# Nanobody substitutions against a Fido domain-containing protein

This site on a Fido domain-containing protein from Enterobacteriaceae poses a mixed chemical problem. Its helices present leucine, isoleucine, alanine and phenylalanine side chains, interspersed with polar groups and bordered by an acidic loop. A binder has to cover the nonpolar surface while leaving those polar groups with water or suitable partners.

Target sequence: MNYNFLAPELVIQLHDSILAITKGLPGVKEPELVEAVCSRVLNLAHYEGIDDVYTLAAMYLVAIARGHVFNDANKRTAAAAALFFLADNGIDTPDFMRLSEPTVLAAQGLMTVDDIAAVLRTL

Starting nanobody: AVQLQASGGGFVQPGGSLRLSCAASGFTFSLYNMGWFRQAPGKEREFVSAITAARGKTYYADSVKGRFTISRDNSKNTVYLQMNSLRAEDTATYYCAAGLFVFINLGDESEYVYWGQGTQVTVSS

The predicted pose of the binder on its target:
Amino acid sequence: MNYNFLAPELVIQLHDSILAITKGLPGVKEPELVEAVCSRVLNLAHYEGIDDVYTLAAMYLVAIARGHVFNDANKRTAAAAALFFLADNGIDTPDFMRLSEPTVLAAQGLMTVDDIAAVLRTL
Amino acid sequence: AVQLQASGGGFVQPGGSLRLSCAASGFTFSLYNMGWFRQAPGKEREFVSAITAARGKTYYADSVKGRFTISRDNSKNTVYLQMNSLRAEDTATYYCAAGLFVFINLGDESEYVYWGQGTQVTVSS
């Protein structure tokens, strides 16, 4: 398995770039939450043998959207992280806006990682 | 403050070559698609080339395919345009631009949020 996983610093930079487009509160609630998200995806991929690129991208989305990692823009950052992971691993990215509703549903617990992975495959 | 500083323009004879550079600061360069646009006097600004933030996938306007090559160096926060086999119709002011990677319509000026001041390229006998 040779995927490029997201560094915590990159996720924070994605968030900051999203704020440049939107109006929201800057900052990370607890920086270790970003590190924990990135470590969890890497560890699940490694130890549980998850090799599906869409499932891994969905793990970033769900963890960030549900985790309240940032003061603002968690859902948009969650979607951007999933899309950047896919792009950095050779999957052309779909329109960012098509992920808006699935990301809200994931944050509410109404869509699972597998549900989001299925969405990412069909965009 | 965000800055995109384009350079490398000049005068060149038809068939010649030039290399444009665009140095970026004030934003996380690696998260942005980079594009080149050009505008000749009396004409609308048009898309030339783009390179994606992730994995550096490249795109070209039909008029420049096979002659121009876009590249980027994230360690130097710089995008380049190598222009070979230059023609009189390539005479224009060339602008570099940056748009966040999530904007996927790379030929659309509205997808780019930061713009350089441009560098003049003149191809003349």

All structures and binding effects here are computed predictions, not experimental measurements. Numbering is sequential along each chain rather than by an antibody scheme, and residues belong to the nanobody unless marked as the target's.

In the starting model, T28 and L31 of CDR1 lie near target Q13, with L31 also reaching target L10, L14 and F84. CDR2 meets target A87, D88, G90 and D92. CDR3 places F101 among target L14, A80, L83 and F84. This design is the first lead, and each mutant is made from the current lead and compared with it.

1. Mutant Y32F/R55L is predicted to be affinity-lowering. In the lead, Y32 of CDR1 grazes target S17, and R55 of CDR2 rests against target D88 and G90. The mutant has no reliable modelled pose, so contacts cannot explain the loss or assign it to either substitution. The starting design stays.

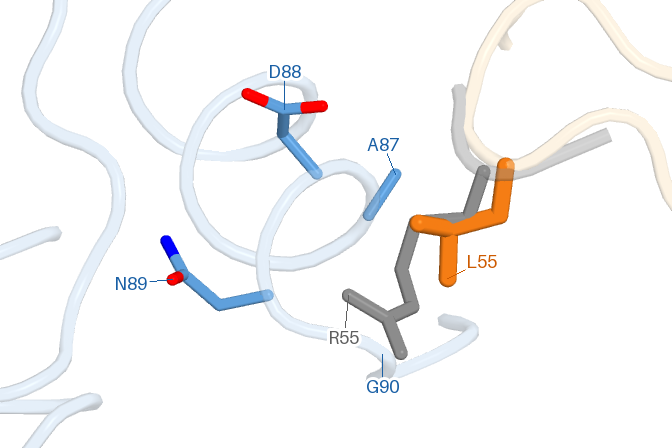
R55L near target A87, D88 and G90, with the old side chain gray, the new one orange and target residues blue. Throughout, dashed lines are the polar contacts of just the one model drawn; the text follows the consensus of the predictions, so the two can differ.

2. The predicted effect of A54I on binding is positive. In CDR2, isoleucine keeps alanine's contacts with target A87 and D88 and extends to target F84, probably burying more nonpolar surface. Elsewhere, V113 gains target I21 while L31 loses target L10. This mutant becomes the lead.

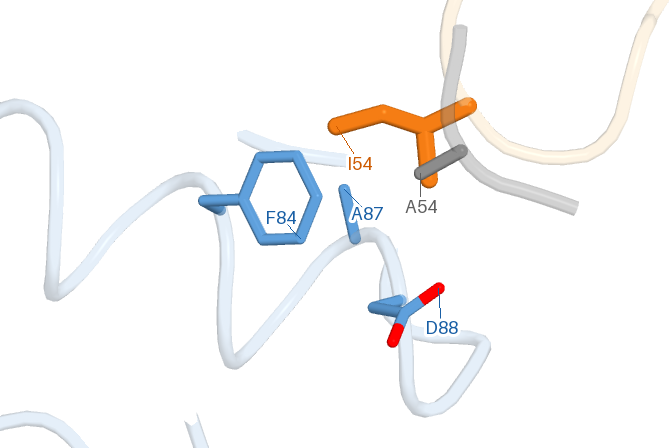
A54I beside target F84, A87 and D88.

3. The L100F/F103R mutant's affinity is estimated to be higher than that of the current lead. Both original CDR3 residues touch target I21. F100 spreads across target S17, I18 and I21, whereas R103 makes no lasting contact, and Y32 gains target I21. Broader coverage of the helix by the ring is a plausible cause, although neither substitution is tested alone. Both carry forward.

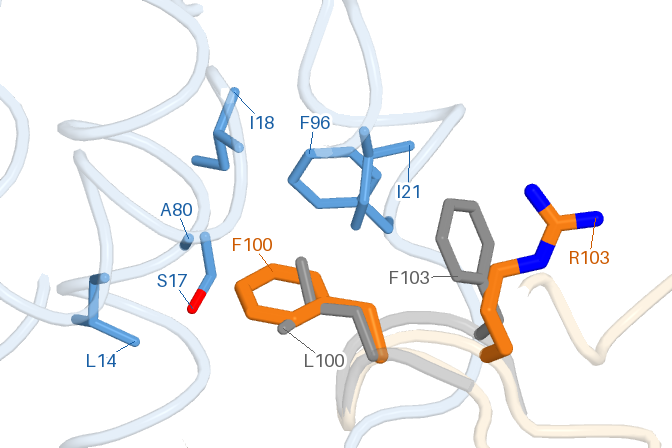
L100F and F103R with target S17, I18, I21 and F96.

4. Consider F100Y, which is predicted to worsen binding greatly. Tyrosine keeps the ring's contacts and adds hydrogen bonds to target S17 and the backbone of target L14. However, Y32 loses target S17 and I21, and V113 loses target I21. Accommodating the hydroxyl seems to cost more in neighbouring packing than its bonds return. F100 stays.

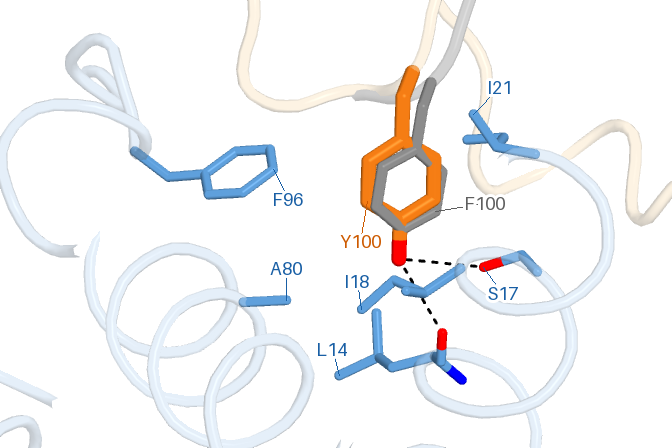
F100Y against target L14, S17, I18 and I21.

5. Mutant Y32F/I104R/L106F is modelled as affinity-enhancing. In CDR3, I104 touches only target P94, while arginine keeps that contact and also lies against target D92, forming a salt bridge. F32 retains target S17 and I21, position 106 has no stable contact before or after, and F100 gains target L14. Charge pairing with the acidic loop may help, but the individual contributions are unresolved. All three enter the lead.

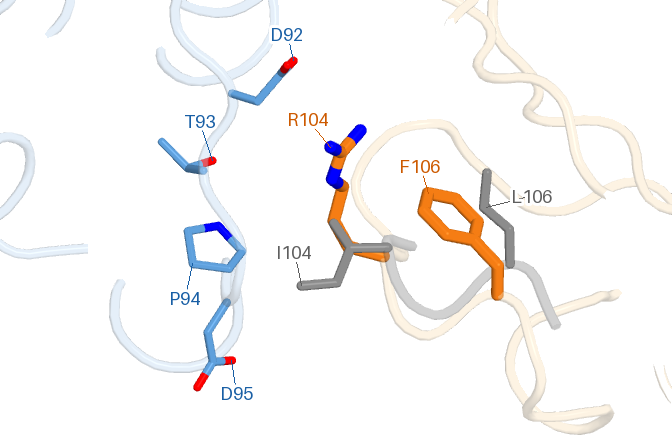
I104R and L106F with target D92, T93, P94 and D95.

6. The computed effect of R104K on binding is negative. Lysine keeps the charge but loses the salt bridge to target D92 and only brushes target P94 and D95. I54 also loses target D88, and F100 loses target L14. Arginine's longer reach and flat guanidinium group appear to matter beyond charge alone, and R104 stays.

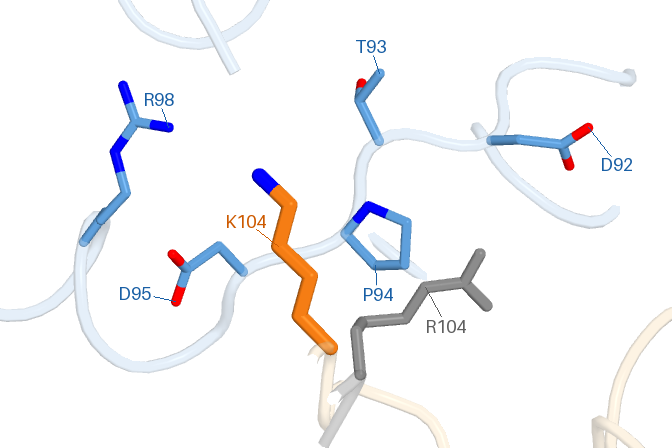
R104K near target D92, P94 and D95.

7. The L31I/F100V/V102M mutant's affinity is estimated to be far below the current lead's. In the lead, L31 meets target Q13, L14 and F84, F100 lies along the target helix from L14 to I21, and V102 meets target L83 and F96. Reshaping all three could spoil the hydrophobic fit, but there is no dependable pose to check. None is kept.

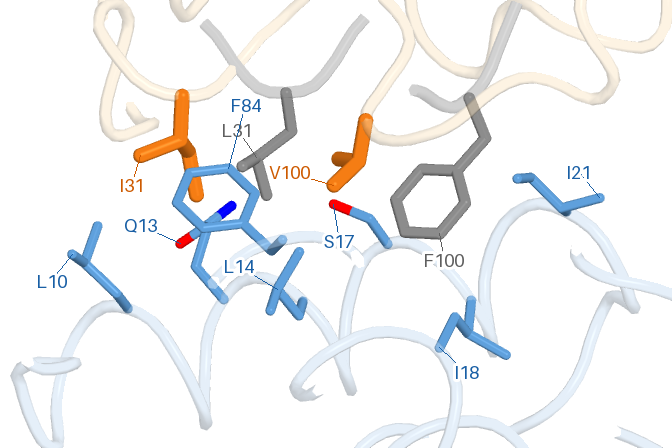
L31I and F100V with target Q13, L14, I18, I21 and F84.

8. Consider T28G/R103M/Y114V, which is expected to weaken binding sharply. Glycine trades threonine's contact with target Q13 for a backbone hydrogen bond to target S17. CDR3 positions 103 and 114 remain marginal to the interface. V2 gains target A20, but I54, R55 and F100 lose target D88, G90 and S17, respectively. Altered loop conformations may be responsible, though no single cause is isolated. The lead is unchanged.

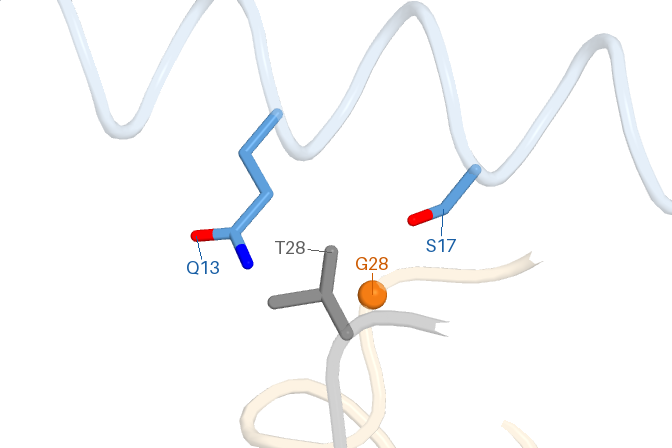
T28G beside target Q13 and S17.

9. Mutant I54V/F101P is predicted to be strongly affinity-lowering. Valine keeps isoleucine's partners, but proline only skims target L14, where phenylalanine engages target L14, A80, L83 and F84. R55 loses its backbone hydrogen bond partner, target A87, and its salt bridge to target D92, while F100 loses target L14. Proline probably vacates a hydrophobic patch and constrains CDR3, although I54V may contribute. Both are dropped.

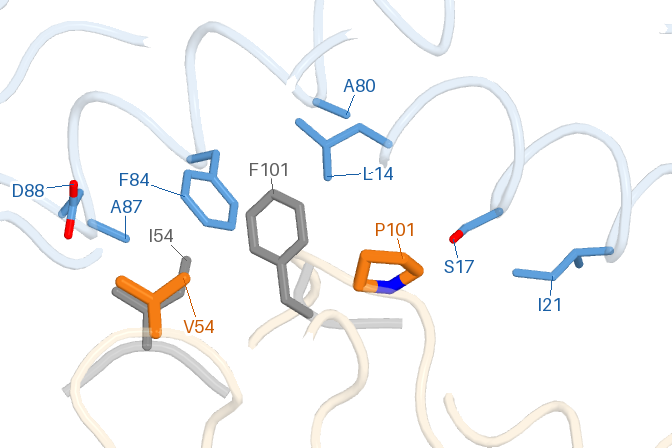
I54V and F101P with target L14, A80, F84 and A87.

10. The modelled effect of K57L/F101L on binding is strongly negative. Leucine at CDR2 position 57 cannot form lysine's salt bridge to target D92. L101 touches target A80 and F96 but gives up target L14, L83 and F84. V102 loses both its partners, and R104 loses packing against target D92. Leucine seems a poor replacement for the ring, though the two substitutions are confounded. Neither is kept.

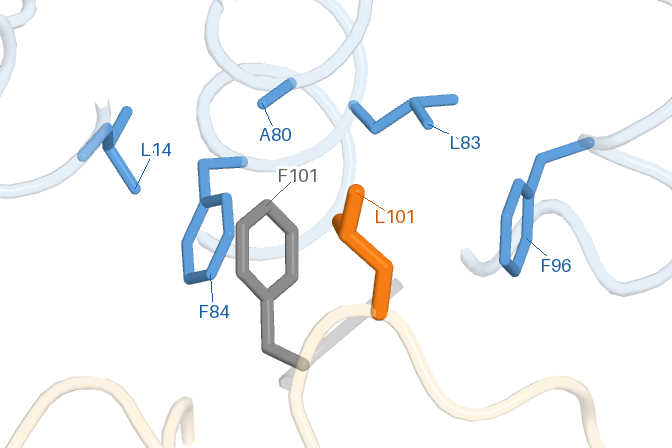
F101L among target L14, A80, L83, F84 and F96.

11. The R104W/Y114I mutant's affinity is estimated to be lower than the current lead's. Tryptophan covers target D92, T93 and P94 without a salt bridge, and I114 loses tyrosine's faint contacts with target A20 and I21. K57's bridge to target D92 and F100's contact with target L14 also disappear. Extra packing may not repay the lost charge pairing, but Y114I could share the cost. The lead stands.

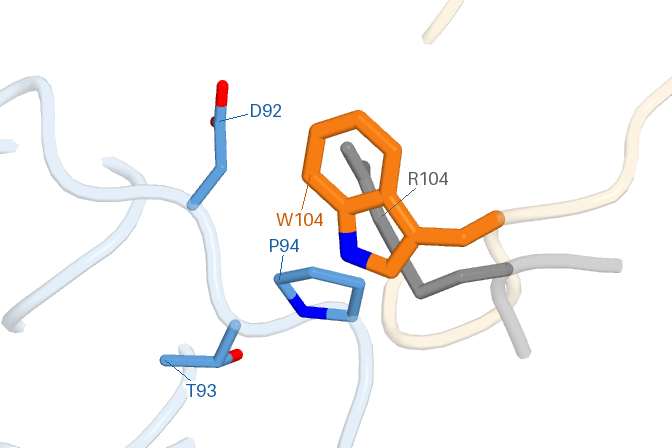
R104W against target D92, T93 and P94.

12. Consider F101W, which is predicted to worsen binding substantially. Tryptophan retains target L14, L83 and F84 but loses target A80. I54, F100 and V102 lose target D88, L14 and L83, respectively. This single substitution suggests that the patch selects for shape, with the larger indole unsettling its neighbours. F101 stays.

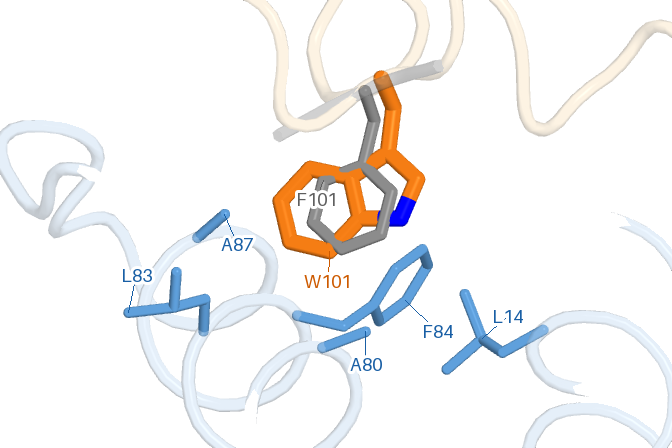
F101W among target L14, A80, L83 and F84.

13. Mutant L31R/R104T is modelled as strongly affinity-lowering. It introduces a charge where leucine meets nonpolar target L14 and F84, and removes an arginine that pairs with target D92. Either could hurt, but without a trustworthy pose these explanations rest on the lead's contacts alone. Neither carries forward.

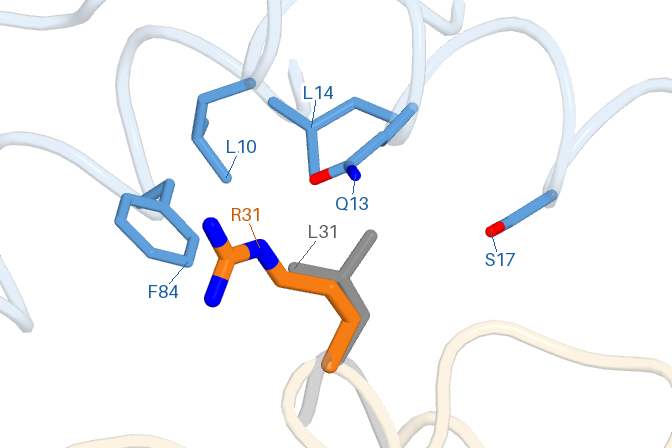
L31R, laid onto the earlier design's pose, near target Q13, L14 and F84.

14. The predicted effect of F32W on binding is strongly negative. Tryptophan keeps target S17 and I21 and adds a hydrogen bond to that serine. Yet I54 loses target D88, and R104 loses its salt bridge to target D92. Added bulk in CDR1 may disturb the fit across the interface. F32 stays.

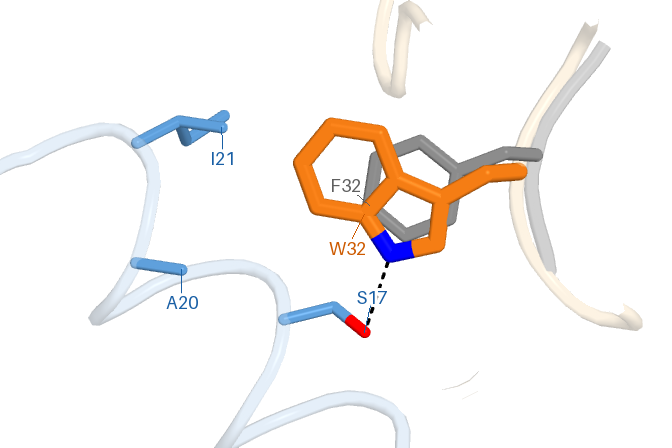
F32W beside target S17, A20 and I21.

15. The I54Y/R103Q/R104Q mutant's affinity is estimated to be much lower than the current lead's. Y54 keeps target A87 and hydrogen-bonds to target T93, but leaves target F84 and D88. Q103 loses a glancing contact with target F96, and Q104 exchanges arginine's packing and salt bridge for a hydrogen bond to the backbone of target P94. The new bonds apparently cannot offset the combined losses. All three are dropped.

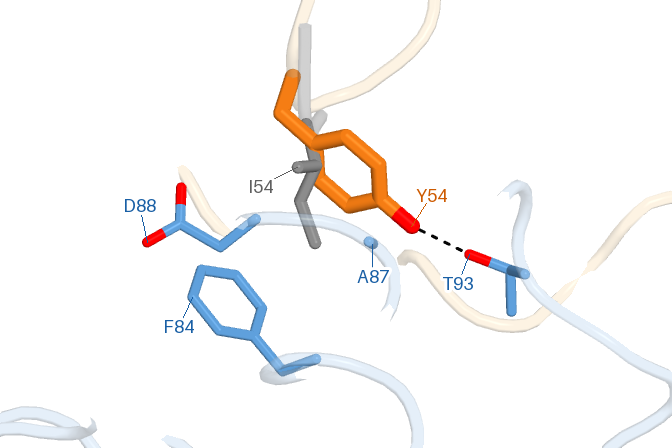
I54Y with target F84, A87, D88 and T93.

16. Consider K57Y, which is expected to leave binding about the same. Tyrosine only grazes target D92, and both the K57 and R55 salt bridges to it disappear, as does F100's contact with target L14. These bridges seem dispensable, perhaps because R104 still pairs with the same aspartate. The lead keeps K57.

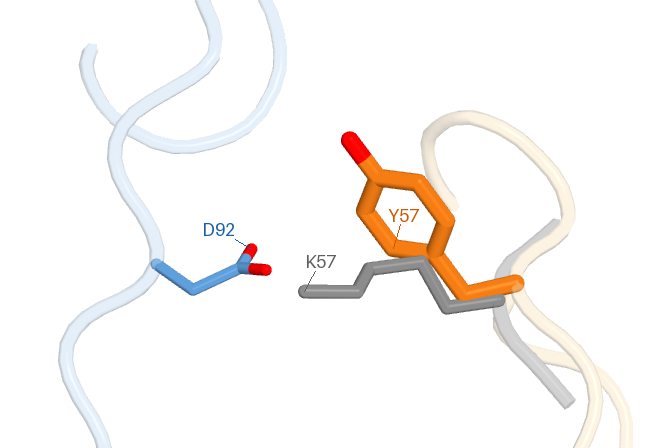
K57Y near target D92.

17. Mutant R55T/V102A is predicted to be affinity-preserving. T55 merely brushes target A87, giving up arginine's hydrogen bond, packing and salt bridge. A102 loses target L83 but stays against target F96, adding a hydrogen bond between their backbones. K57's bridge and R104's packing with target D92 are lost, while F100 gains target F96 and R103 forms a salt bridge with target D95. Gains and losses appear to balance, and the lead is retained.

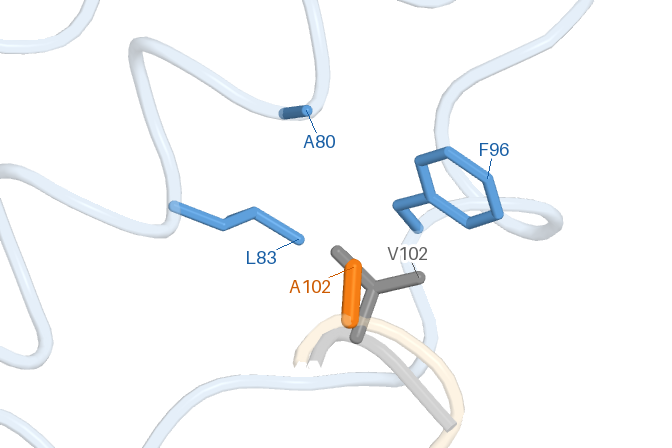
V102A beside target A80, L83 and F96.

18. The computed effect of V113W on binding is strongly negative. In CDR3, valine touches only target I21, whereas tryptophan also reaches target I18, R76 and F96. The pose shifts, bringing V2 onto target A20 and I21 and F27 onto target S17, while F100 loses target S17, I18 and I21. The indole appears to displace F100 from the helix. V113 stays.

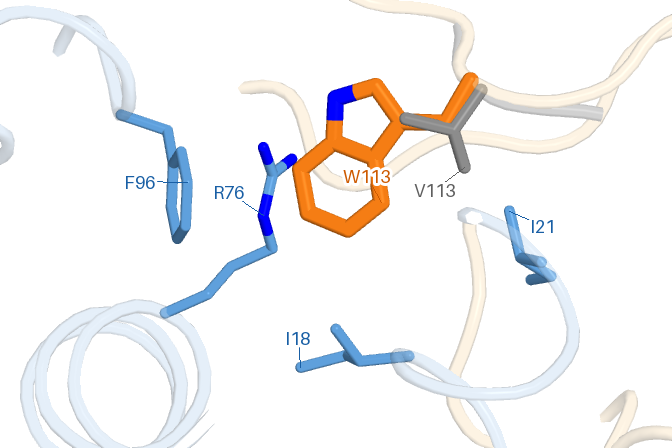
V113W with target I18, I21, R76 and F96, the old binder laid onto the new pose.

The best design overall is mutant 5, which carries Y32F, A54I, L100F, F103R, I104R and L106F. It is predicted to bind far better than the start, and its interface is modelled with confidence.

Final sequence: AVQLQASGGGFVQPGGSLRLSCAASGFTFSLFNMGWFRQAPGKEREFVSAITAIRGKTYYADSVKGRFTISRDNSKNTVYLQMNSLRAEDTATYYCAAGFFVRRNFGDESEYVYWGQGTQVTVSS

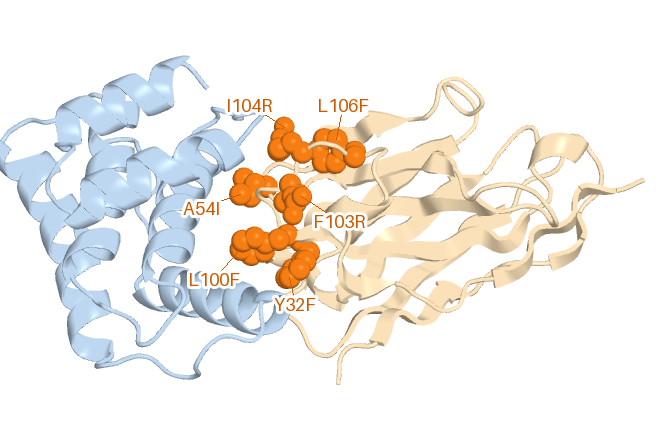
The final complex, with the target pale blue, the binder pale orange and side chains that differ from the start as orange spheres.

The predictions favor closely fitted nonpolar side chains over this target's helices: phenylalanine at 100 along target L14 to I21, phenylalanine at 101 among target L14, A80, L83 and F84, and isoleucine at 54 reaching target F84. L31, F32 and V113 complete that surface, although L31 is only varied alongside other positions. At the acidic loop, they favor arginine at 104 against target D92 and P94, where lysine is no equivalent. Positions 55, 57 and 102 tolerate some change.

The predictions argue against a hydroxyl on the ring at 100 and against tryptophan at 32, 101 or 113. Combined substitutions also caution, less directly, against smaller residues at 100 or 101, a charge at 31 and a neutral residue at 104. An added hydrogen bond or contact is not favored when it comes at the expense of the surrounding fit.